The target is NrdH-redoxin, a small bacterial redox protein. The site considered here spans helices and neighbouring loops, mixing acidic side chains with valines and tryptophans.

Target sequence: MLNLYCATWCPDCKATVAYLNDKKISYNYIDIEKQPEDIVQKVVEVNGGDDWSVPTFENNGKWIGGQNFSKNKIPEYLKEIGI

The binder is a nanobody of 126 residues, which starts as: QVQLQESGGGLVQAGGSLRLSCAASGSIFRYRPRGWYRQAPGKEREFVAGIRYFGKTLYADSVKGRFTISRDNAKNTVYLQMNSLKPEDTAVYYCAVPRGGRSIERSFRLENVIYWGQGTQVTVSS

This is the structural model for those sequences.
Amino acid sequence: MLNLYCATWCPDCKATVAYLNDKKISYNYIDIEKQPEDIVQKVVEVNGGDDWSVPTFENNGKWIGGQNFSKNKIPEYLKEIGI
Amino acid sequence: QVQLQESGGGLVQAGGSLRLSCAASGSIFRYRPRGWYRQAPGKEREFVAGIRYFGKTLYADSVKGRFTISRDNAKNTVYLQMNSLKPEDTAVYYCAVPRGGRSIERSFRLENVIYWGQGTQVTVSS
């Protein structure tokens, strides 16, 4: 099941949620700003180690970070992580 | 409520140094970046220096090599070491908390700041 790491104010996250809801894709919305340190550190690692970035996608241990996010590539991101 | 308390401003001669501090209190997502901005009389507020939680920094070109930003995450405090001060550095200096989660350049744009301090005056005499 898709785990989506997001911030509620982020336009890229809002676009992602809109896409997932339109396609009726199930996901867990994870507000990065409410997570314990170990979760934020994992998101930082996925994004190259310099900072956190959203949206960040995870499914079954496969990750795609948000530092190079393009909303036109959401279907590619989902396919890469087995959605 | 979030509060930002600047200290360390004052009057200094050109070529001198000052160190600004800003302690944050209240409920802040701890991984937000910190920034220093300044505003001279009659001018728009401008970015000076920024630092992300894990230490990556950005400086305005006018202060590169003279100013150093640092942070102590355990004390929720950010610092600005200002060396080789010039009269053009005279301004009110503001501590700020941007949202984060974006490229470093975009993170420190004024539109992305969510909390501001009250400011501390720095005056550099010639």

All structures and outcomes here are computed predictions, so real binding may differ. Each round makes one or more swaps in the working design, the best one so far, within its binding loops CDR1, CDR2 and CDR3.

What do F29Y, R30V and R32Q do in CDR1? The modelled interaction gets much weaker. In the starting design, Phe29 rests against target Ile32, Glu33, Val40 and Trp52, while Arg30 and Arg32 form salt bridges with target Glu37 and Glu33. The variant has no reliable pose, but removing positive charges beside acidic residues is a plausible cost.

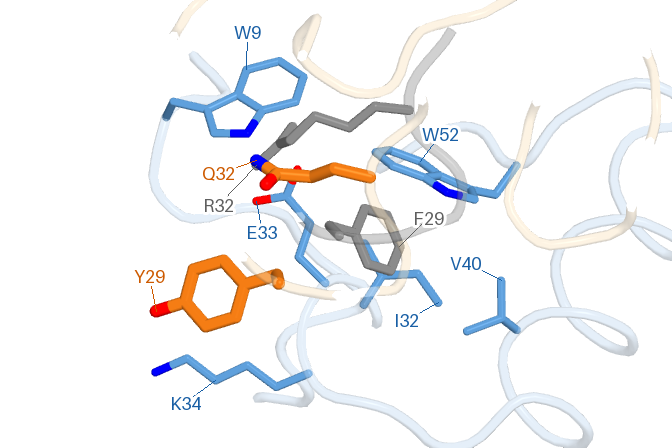
F29Y and R32Q near target Trp9, Glu33 and Trp52, with old side chains gray, new ones orange and target residues blue. Here and below, any dashes link polar atoms that lie close in one sampled model; the text follows the consensus of the predictions, so the two can differ.

How does the design fare with Y53K and F54Y in CDR2 and R99W in CDR3? It is expected to be a far weaker binder. Beforehand, Tyr53 grazes target Glu37, Phe54 lies against target Val44, and Arg99 against target Trp9. Afterwards the binder cannot be placed with confidence, and no single swap can be blamed.

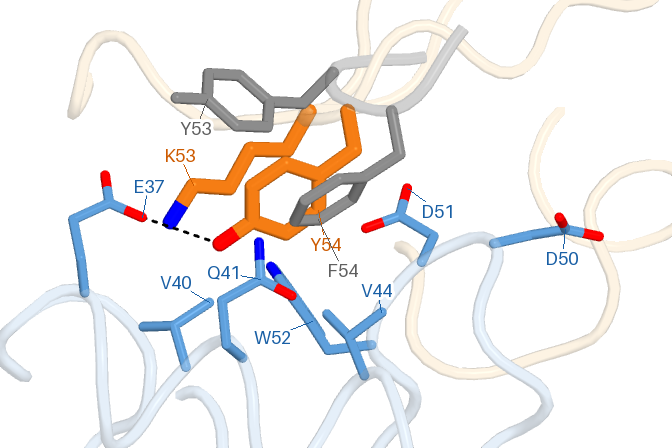
F54Y and Y53K beside target Glu37, Val40, Gln41 and Val44.

What if CDR1 takes F29E, Y31N and R32H? Predicted binding weakens sharply. The swaps remove the Arg32 salt bridge and the rings of Phe29 and Tyr31, which both touch target Val40. Polar replacements may cover that nonpolar spot poorly, though their contacts are uncertain.

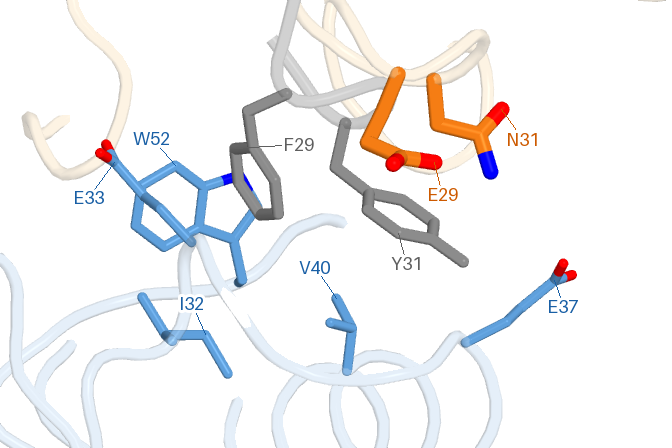
F29E and Y31N laid onto the earlier pose, near target Glu33, Val40 and Trp52.

What comes of one swap in each loop, R32H, R52S and I104F? The modelled interaction gets stronger, and this becomes the working design. His32 and Ser52 give up salt bridges to target Glu33 and Asp51, though Ser52 still touches the latter. Phe104 settles against target Asp50 and Asp51, where isoleucine had no lasting contact.

Nearby, binder Tyr31 gains hydrogen bonds to the backbone of target Gln35 and Glu37, Tyr53 gains one to target Glu37, and Phe29 leaves target Val40. A better fit may outweigh the lost charge pairs, but the swaps share the credit.

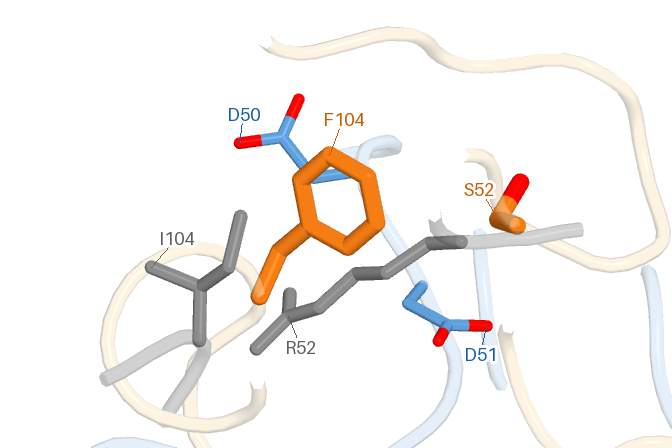
R52S and I104F with target Asp50 and Asp51.

Where do S52G, F54L and F104Y lead? This variant is expected to be a much weaker binder. Gly52 loses target Asp51, and Tyr104 keeps it but loses target Asp50. Phe54 had been lying across target Val40, Gln41 and Val44, whereas leucine only brushes Val44 and the adjacent loop. The newly gained hydrogen bonds of binder Tyr31 and Tyr53 also go, suggesting a wider loosening despite a salt bridge from Arg30 to target Glu37.

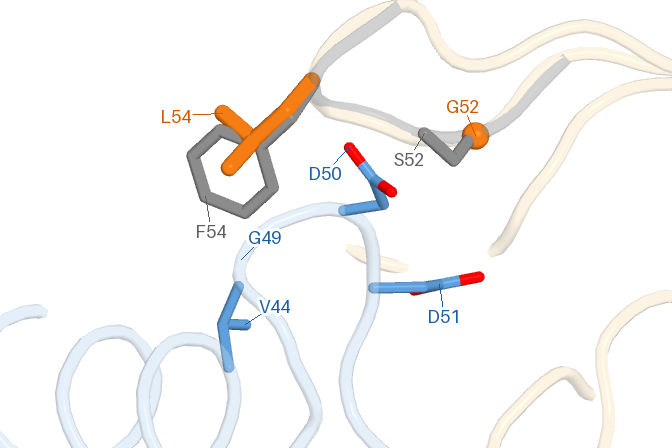
F54L and S52G near target Val44, Asp50 and Asp51, with the old binder laid onto the new pose.

What follows from F29H in CDR1 with G101D and R106Y in CDR3? The result is a far weaker modelled interaction. His29 hydrogen bonds to target Glu33 but leaves target Trp52, and Tyr106 loses a faint contact with target Gln67. Asp101 meets target Trp9 and Cys10 but lacks glycine's backbone hydrogen bond to target Val54. Binder His32 gains contacts, so the cost may lie in loop shape or in added negative charge near an acidic site.

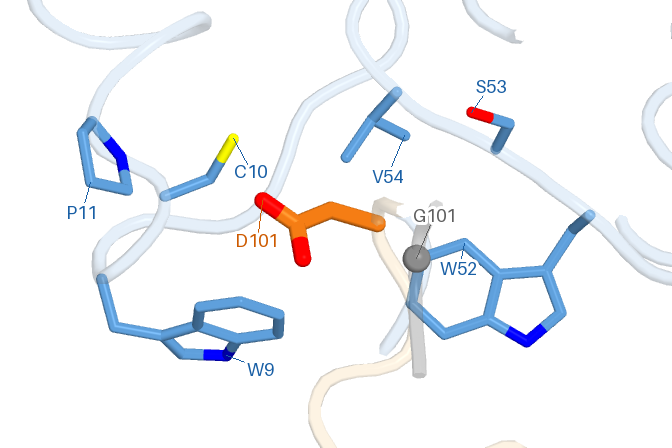
G101D among target Trp9, Cys10, Ser53 and Val54.

How about Y31T and P33S in CDR1, plus S52Y in CDR2? Expected binding is much weaker, with no dependable pose. Threonine probably cannot match the reach of Tyr31 to the target backbone. Pro33 and Ser52 both sit by target Asp51, where a bulky tyrosine might crowd the interface.

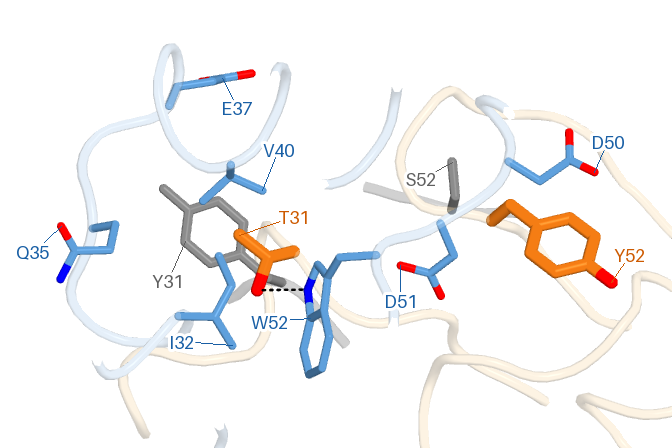
Y31T and S52Y near target Gln35, Glu37, Asp51 and Trp52.

What happens with Y31P, Y53G and G100S, spread over all three loops? The modelled interaction becomes far weaker. Both tyrosines had been packing and hydrogen bonding at target Glu37, while Gly100 skimmed target Trp9 and Trp52. The new arrangement is unresolved, but neither proline nor glycine offers an aromatic ring or a hydroxyl.

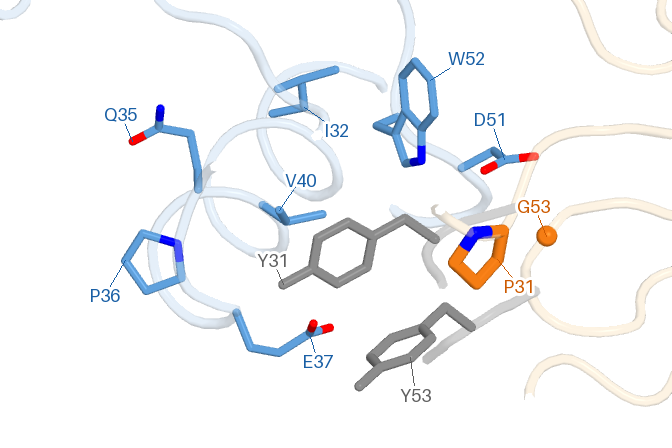
Y31P and Y53G beside target Gln35, Glu37 and Val40.

And K56R in CDR2, with G100V and S103R in CDR3? The variant is expected to be a stronger binder, and all three swaps carry forward. Arg56 preserves the salt bridge to target Asp50, Val100 sits against target Trp52, and Arg103 just reaches target Gln67 and Asn68.

Binder Tyr31 and His32 pick up contacts with target Glu33, and His32 also with target Trp9. Meanwhile, Phe29 loses its packing and Gly101 its bond to target Val54. Better coverage of the tryptophans may explain the gain, though no swap is tested alone.

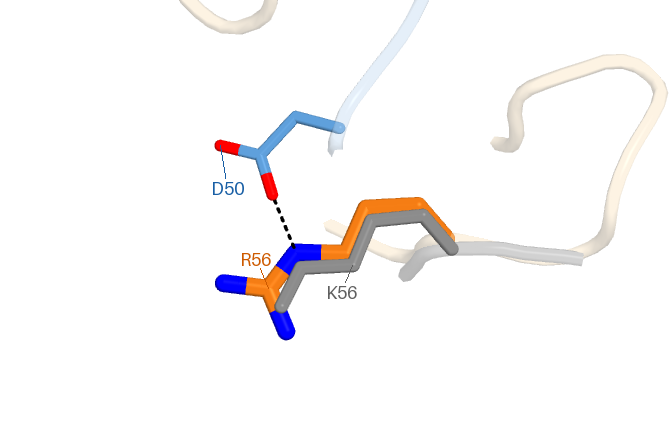
K56R next to target Asp50.

What is the effect of F54L, R99L and F104A? Predicted binding falls steeply, and the pose becomes uncertain. Phe54 had covered the target helix around Val40, Arg99 had leaned on target Trp9, and Phe104 on target Asp50 and Asp51. Smaller side chains could leave gaps at all three places.

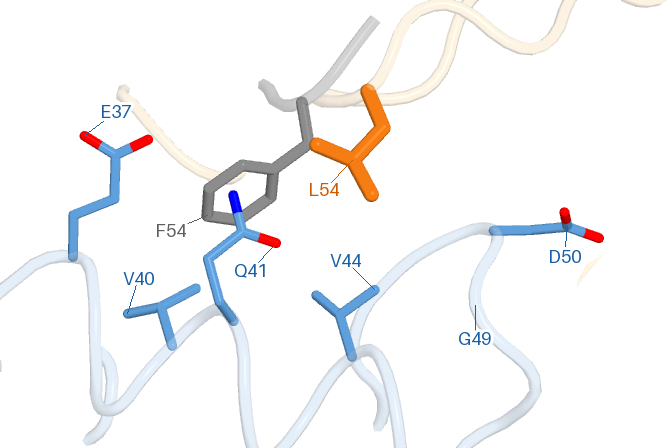
F54L facing target Val40, Gln41 and Val44.

What does H32S do alone? The modelled interaction gets weaker. In CDR1, His32 nestles against target Trp9 and Trp52 and hydrogen bonds to target Glu33. Serine makes no lasting contact, probably because it is too short to reach these partners.

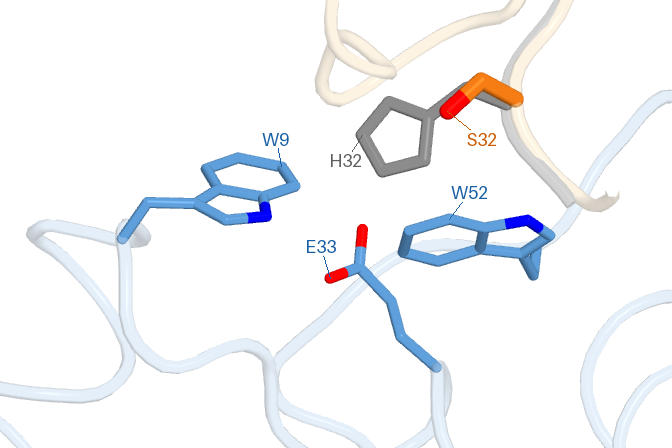
H32S with target Trp9, Glu33 and Trp52.

How does R56S play out in CDR2? It is expected to give a stronger binder and joins the working design. Arginine's salt bridge to target Asp50 gives way to hydrogen bonds from Ser56 to both that residue's side chain and its backbone. Binder Ser52 also gains a bond to this backbone. Close hydrogen bonding appears to suit the spot better than a long, flexible charged side chain.

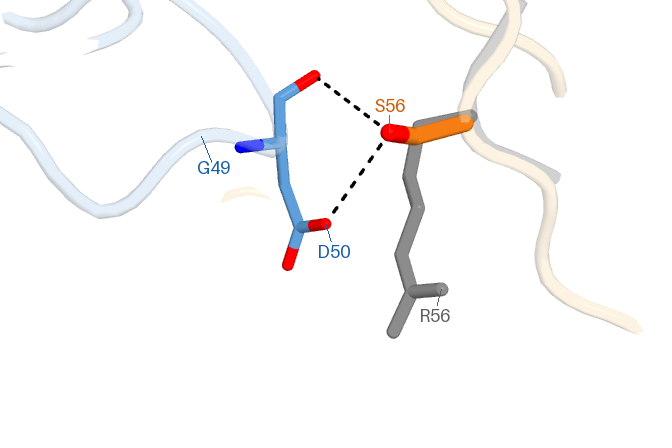
R56S beside target Gly49 and Asp50.

What if Y31V accompanies F104L and L110I in CDR3? The computed interaction is much weaker, with no trustworthy pose. Valine lacks the hydroxyl with which Tyr31 can bond to the target backbone, and leucine lacks the flat face Phe104 presents to target Asp50 and Asp51. Leu110 had no steady contact, making the aromatic losses the likelier causes.

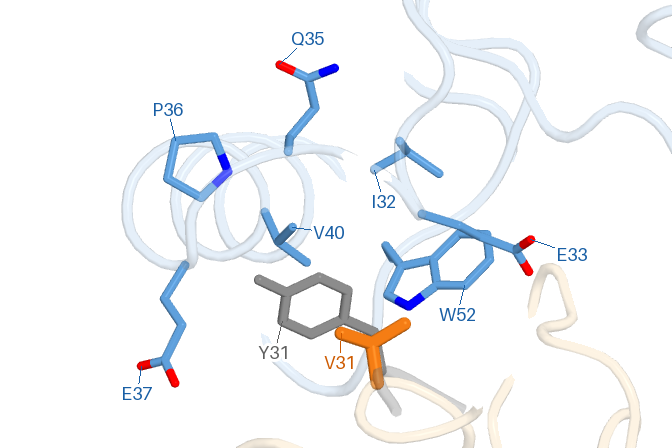
Y31V laid onto the earlier pose, near target Gln35, Glu37 and Val40.

How do Y31H, H32N and R103S fare together? A far weaker binder is expected. All three original residues make hydrogen bonds, including Arg103, which by now bonds to target Asn68 and rests on target Gln67. The replacements remain polar but may lack the reach or shape for those contacts; their placement is too uncertain to tell.

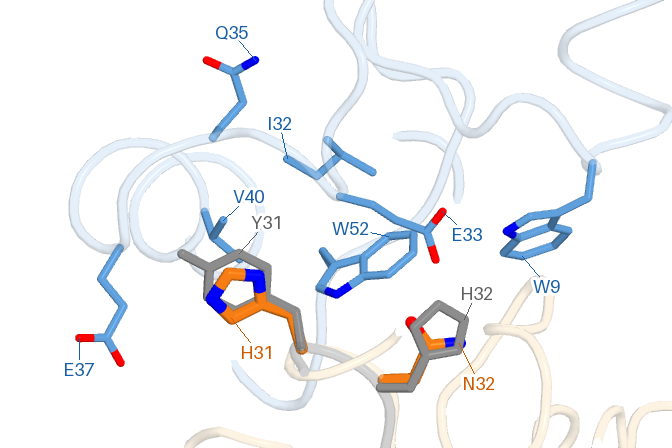
Y31H and H32N near target Trp9, Glu33, Glu37 and Trp52.

What does Y31Q do by itself? The modelled interaction gets much weaker. Gln31 still touches target Glu37 and Val40, and its backbone still bonds to target Trp52. However, it loses target Glu33 and the hydrogen bonds to the backbone of target Gln35 and Glu37, while binder His32 slips off target Trp9. Tyrosine's rigid ring and hydroxyl therefore seem to anchor CDR1.

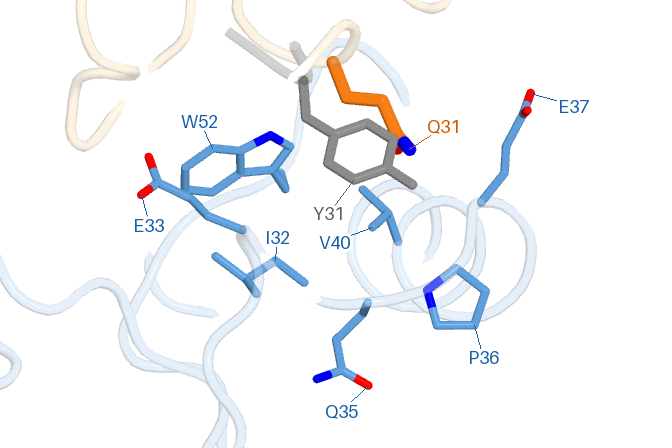
Y31Q among target Glu33, Gln35, Glu37 and Trp52.

What comes of removing one hydroxyl and adding two, through Y53F, F54Y and F104Y? Binding is predicted to be far weaker, and no clear pose emerges. Phe53 cannot keep tyrosine's side-chain hydrogen bond to target Glu37, while the other swaps put polar tips on binder rings used for packing. Any of these could contribute.

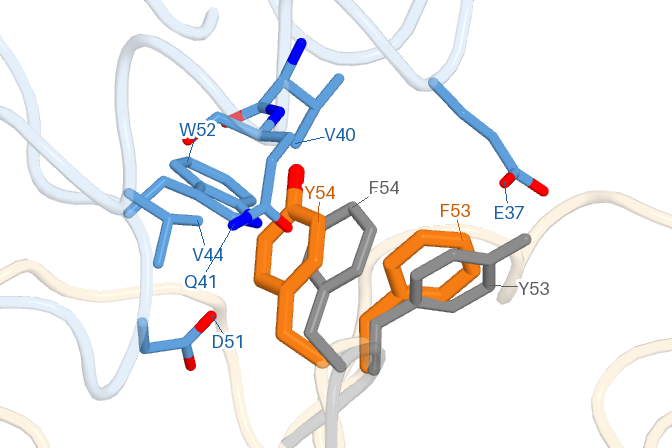
F54Y and Y53F laid onto the earlier pose, by target Glu37, Val40 and Val44.

And F54Y on its own? This is expected to be a much weaker binder. Tyr54 touches the same target Val40, Gln41 and Val44, and the only loss is binder Tyr31's packing against target Glu33. The contacts do not explain so large a drop, though burying a hydroxyl without a partner might.

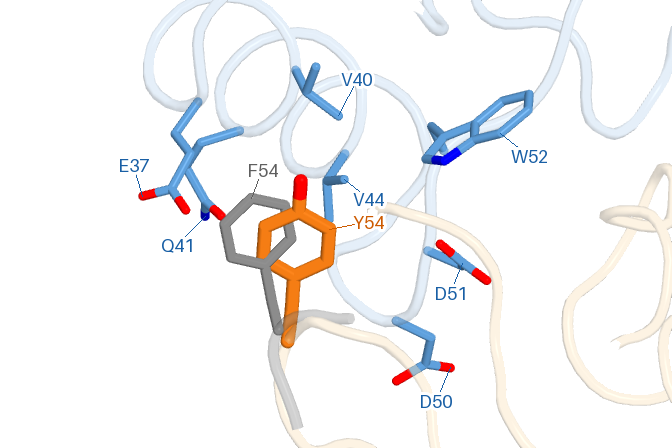
F54Y against target Val40, Gln41 and Val44.

Where do Y31F, V100P and L110I take the design? The modelled interaction gets weaker. Phe31 stays on target Glu37 and Val40 but loses target Glu33 and the bonds to the backbone of target Gln35 and Glu37. Pro100 touches target Trp9 and Trp52, binder His32 leaves that Trp9, and Ile110 makes no steady contact. The drop is milder than with Y31Q, hinting that the ring itself helps, though the accompanying swaps blur the comparison.

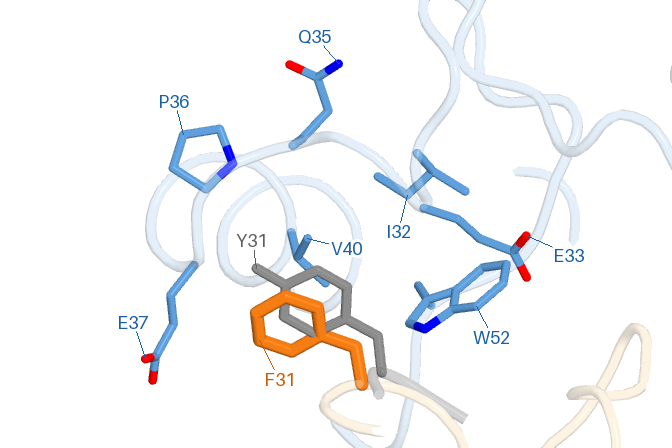
Y31F near target Glu33, Gln35, Glu37 and Val40.

What does R102I change in CDR3? It makes the modelled interaction far weaker. Arg102 forms a salt bridge with target Asp12, hydrogen bonds to the backbone of target Phe69, and uses its own backbone to bond to target Ser53. Isoleucine keeps none of these. Binder Val100 and Gly101 gain contacts while His32, Ser52 and Arg99 lose some, suggesting that arginine's reach and charge help seat the whole binder.

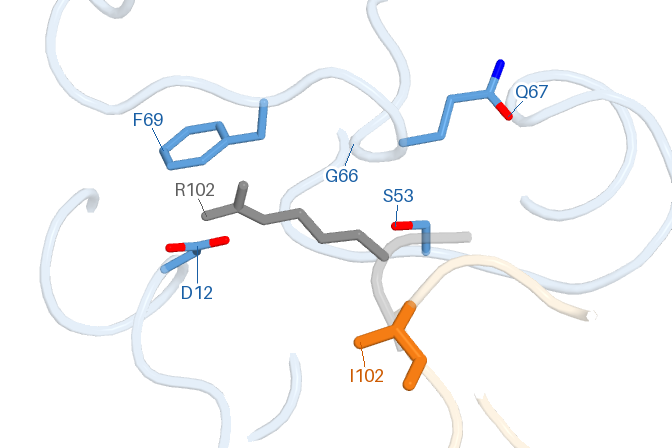
R102I with target Asp12, Ser53 and Phe69.

The best design carries R32H, R52S, K56S, G100V, S103R and I104F, with position 56 reaching serine by way of arginine. It is expected to be a much stronger binder than the start, and its interface is predicted with confidence.

Final sequence: QVQLQESGGGLVQAGGSLRLSCAASGSIFRYHPRGWYRQAPGKEREFVAGISYFGSTLYADSVKGRFTISRDNAKNTVYLQMNSLKPEDTAVYYCAVPRVGRRFERSFRLENVIYWGQGTQVTVSS

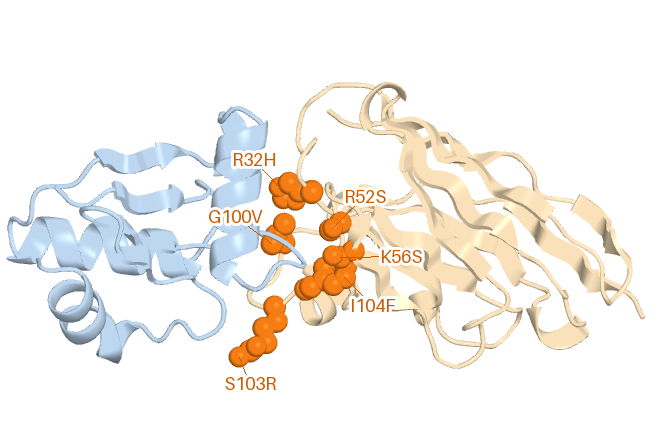
The final complex, with the target pale blue, the binder pale orange and side chains that differ from the start as orange spheres.

For this target, the predictions favor a binder that engages through all three loops, and single swaps give the clearest evidence. In CDR1, they favor Tyr31, whose ring packs while its hydroxyl reaches the target backbone, and His32, which meets target Trp9, Trp52 and Glu33. In CDR2, they favor nonpolar Phe54 against target Val40 and Val44, and small, hydrogen-bonding Ser56 at target Asp50. In CDR3, they favor long, positive Arg102 opposite target Asp12.

Support is less direct for binder residues changed only in groups: Ser52 and Phe104 at target Asp50 and Asp51, Tyr53 at target Glu37, Arg99 and Val100 on the target tryptophans, and Arg103 at target Gln67 and Asn68.

The predictions argue against shrinking binder positions 31 or 32, adding a hydroxyl at 54, or placing a shorter nonpolar residue at 102. They also caution against pairing every target acid with a positive charge, since arginine is favored at target Asp12 but serine does better at target Asp50.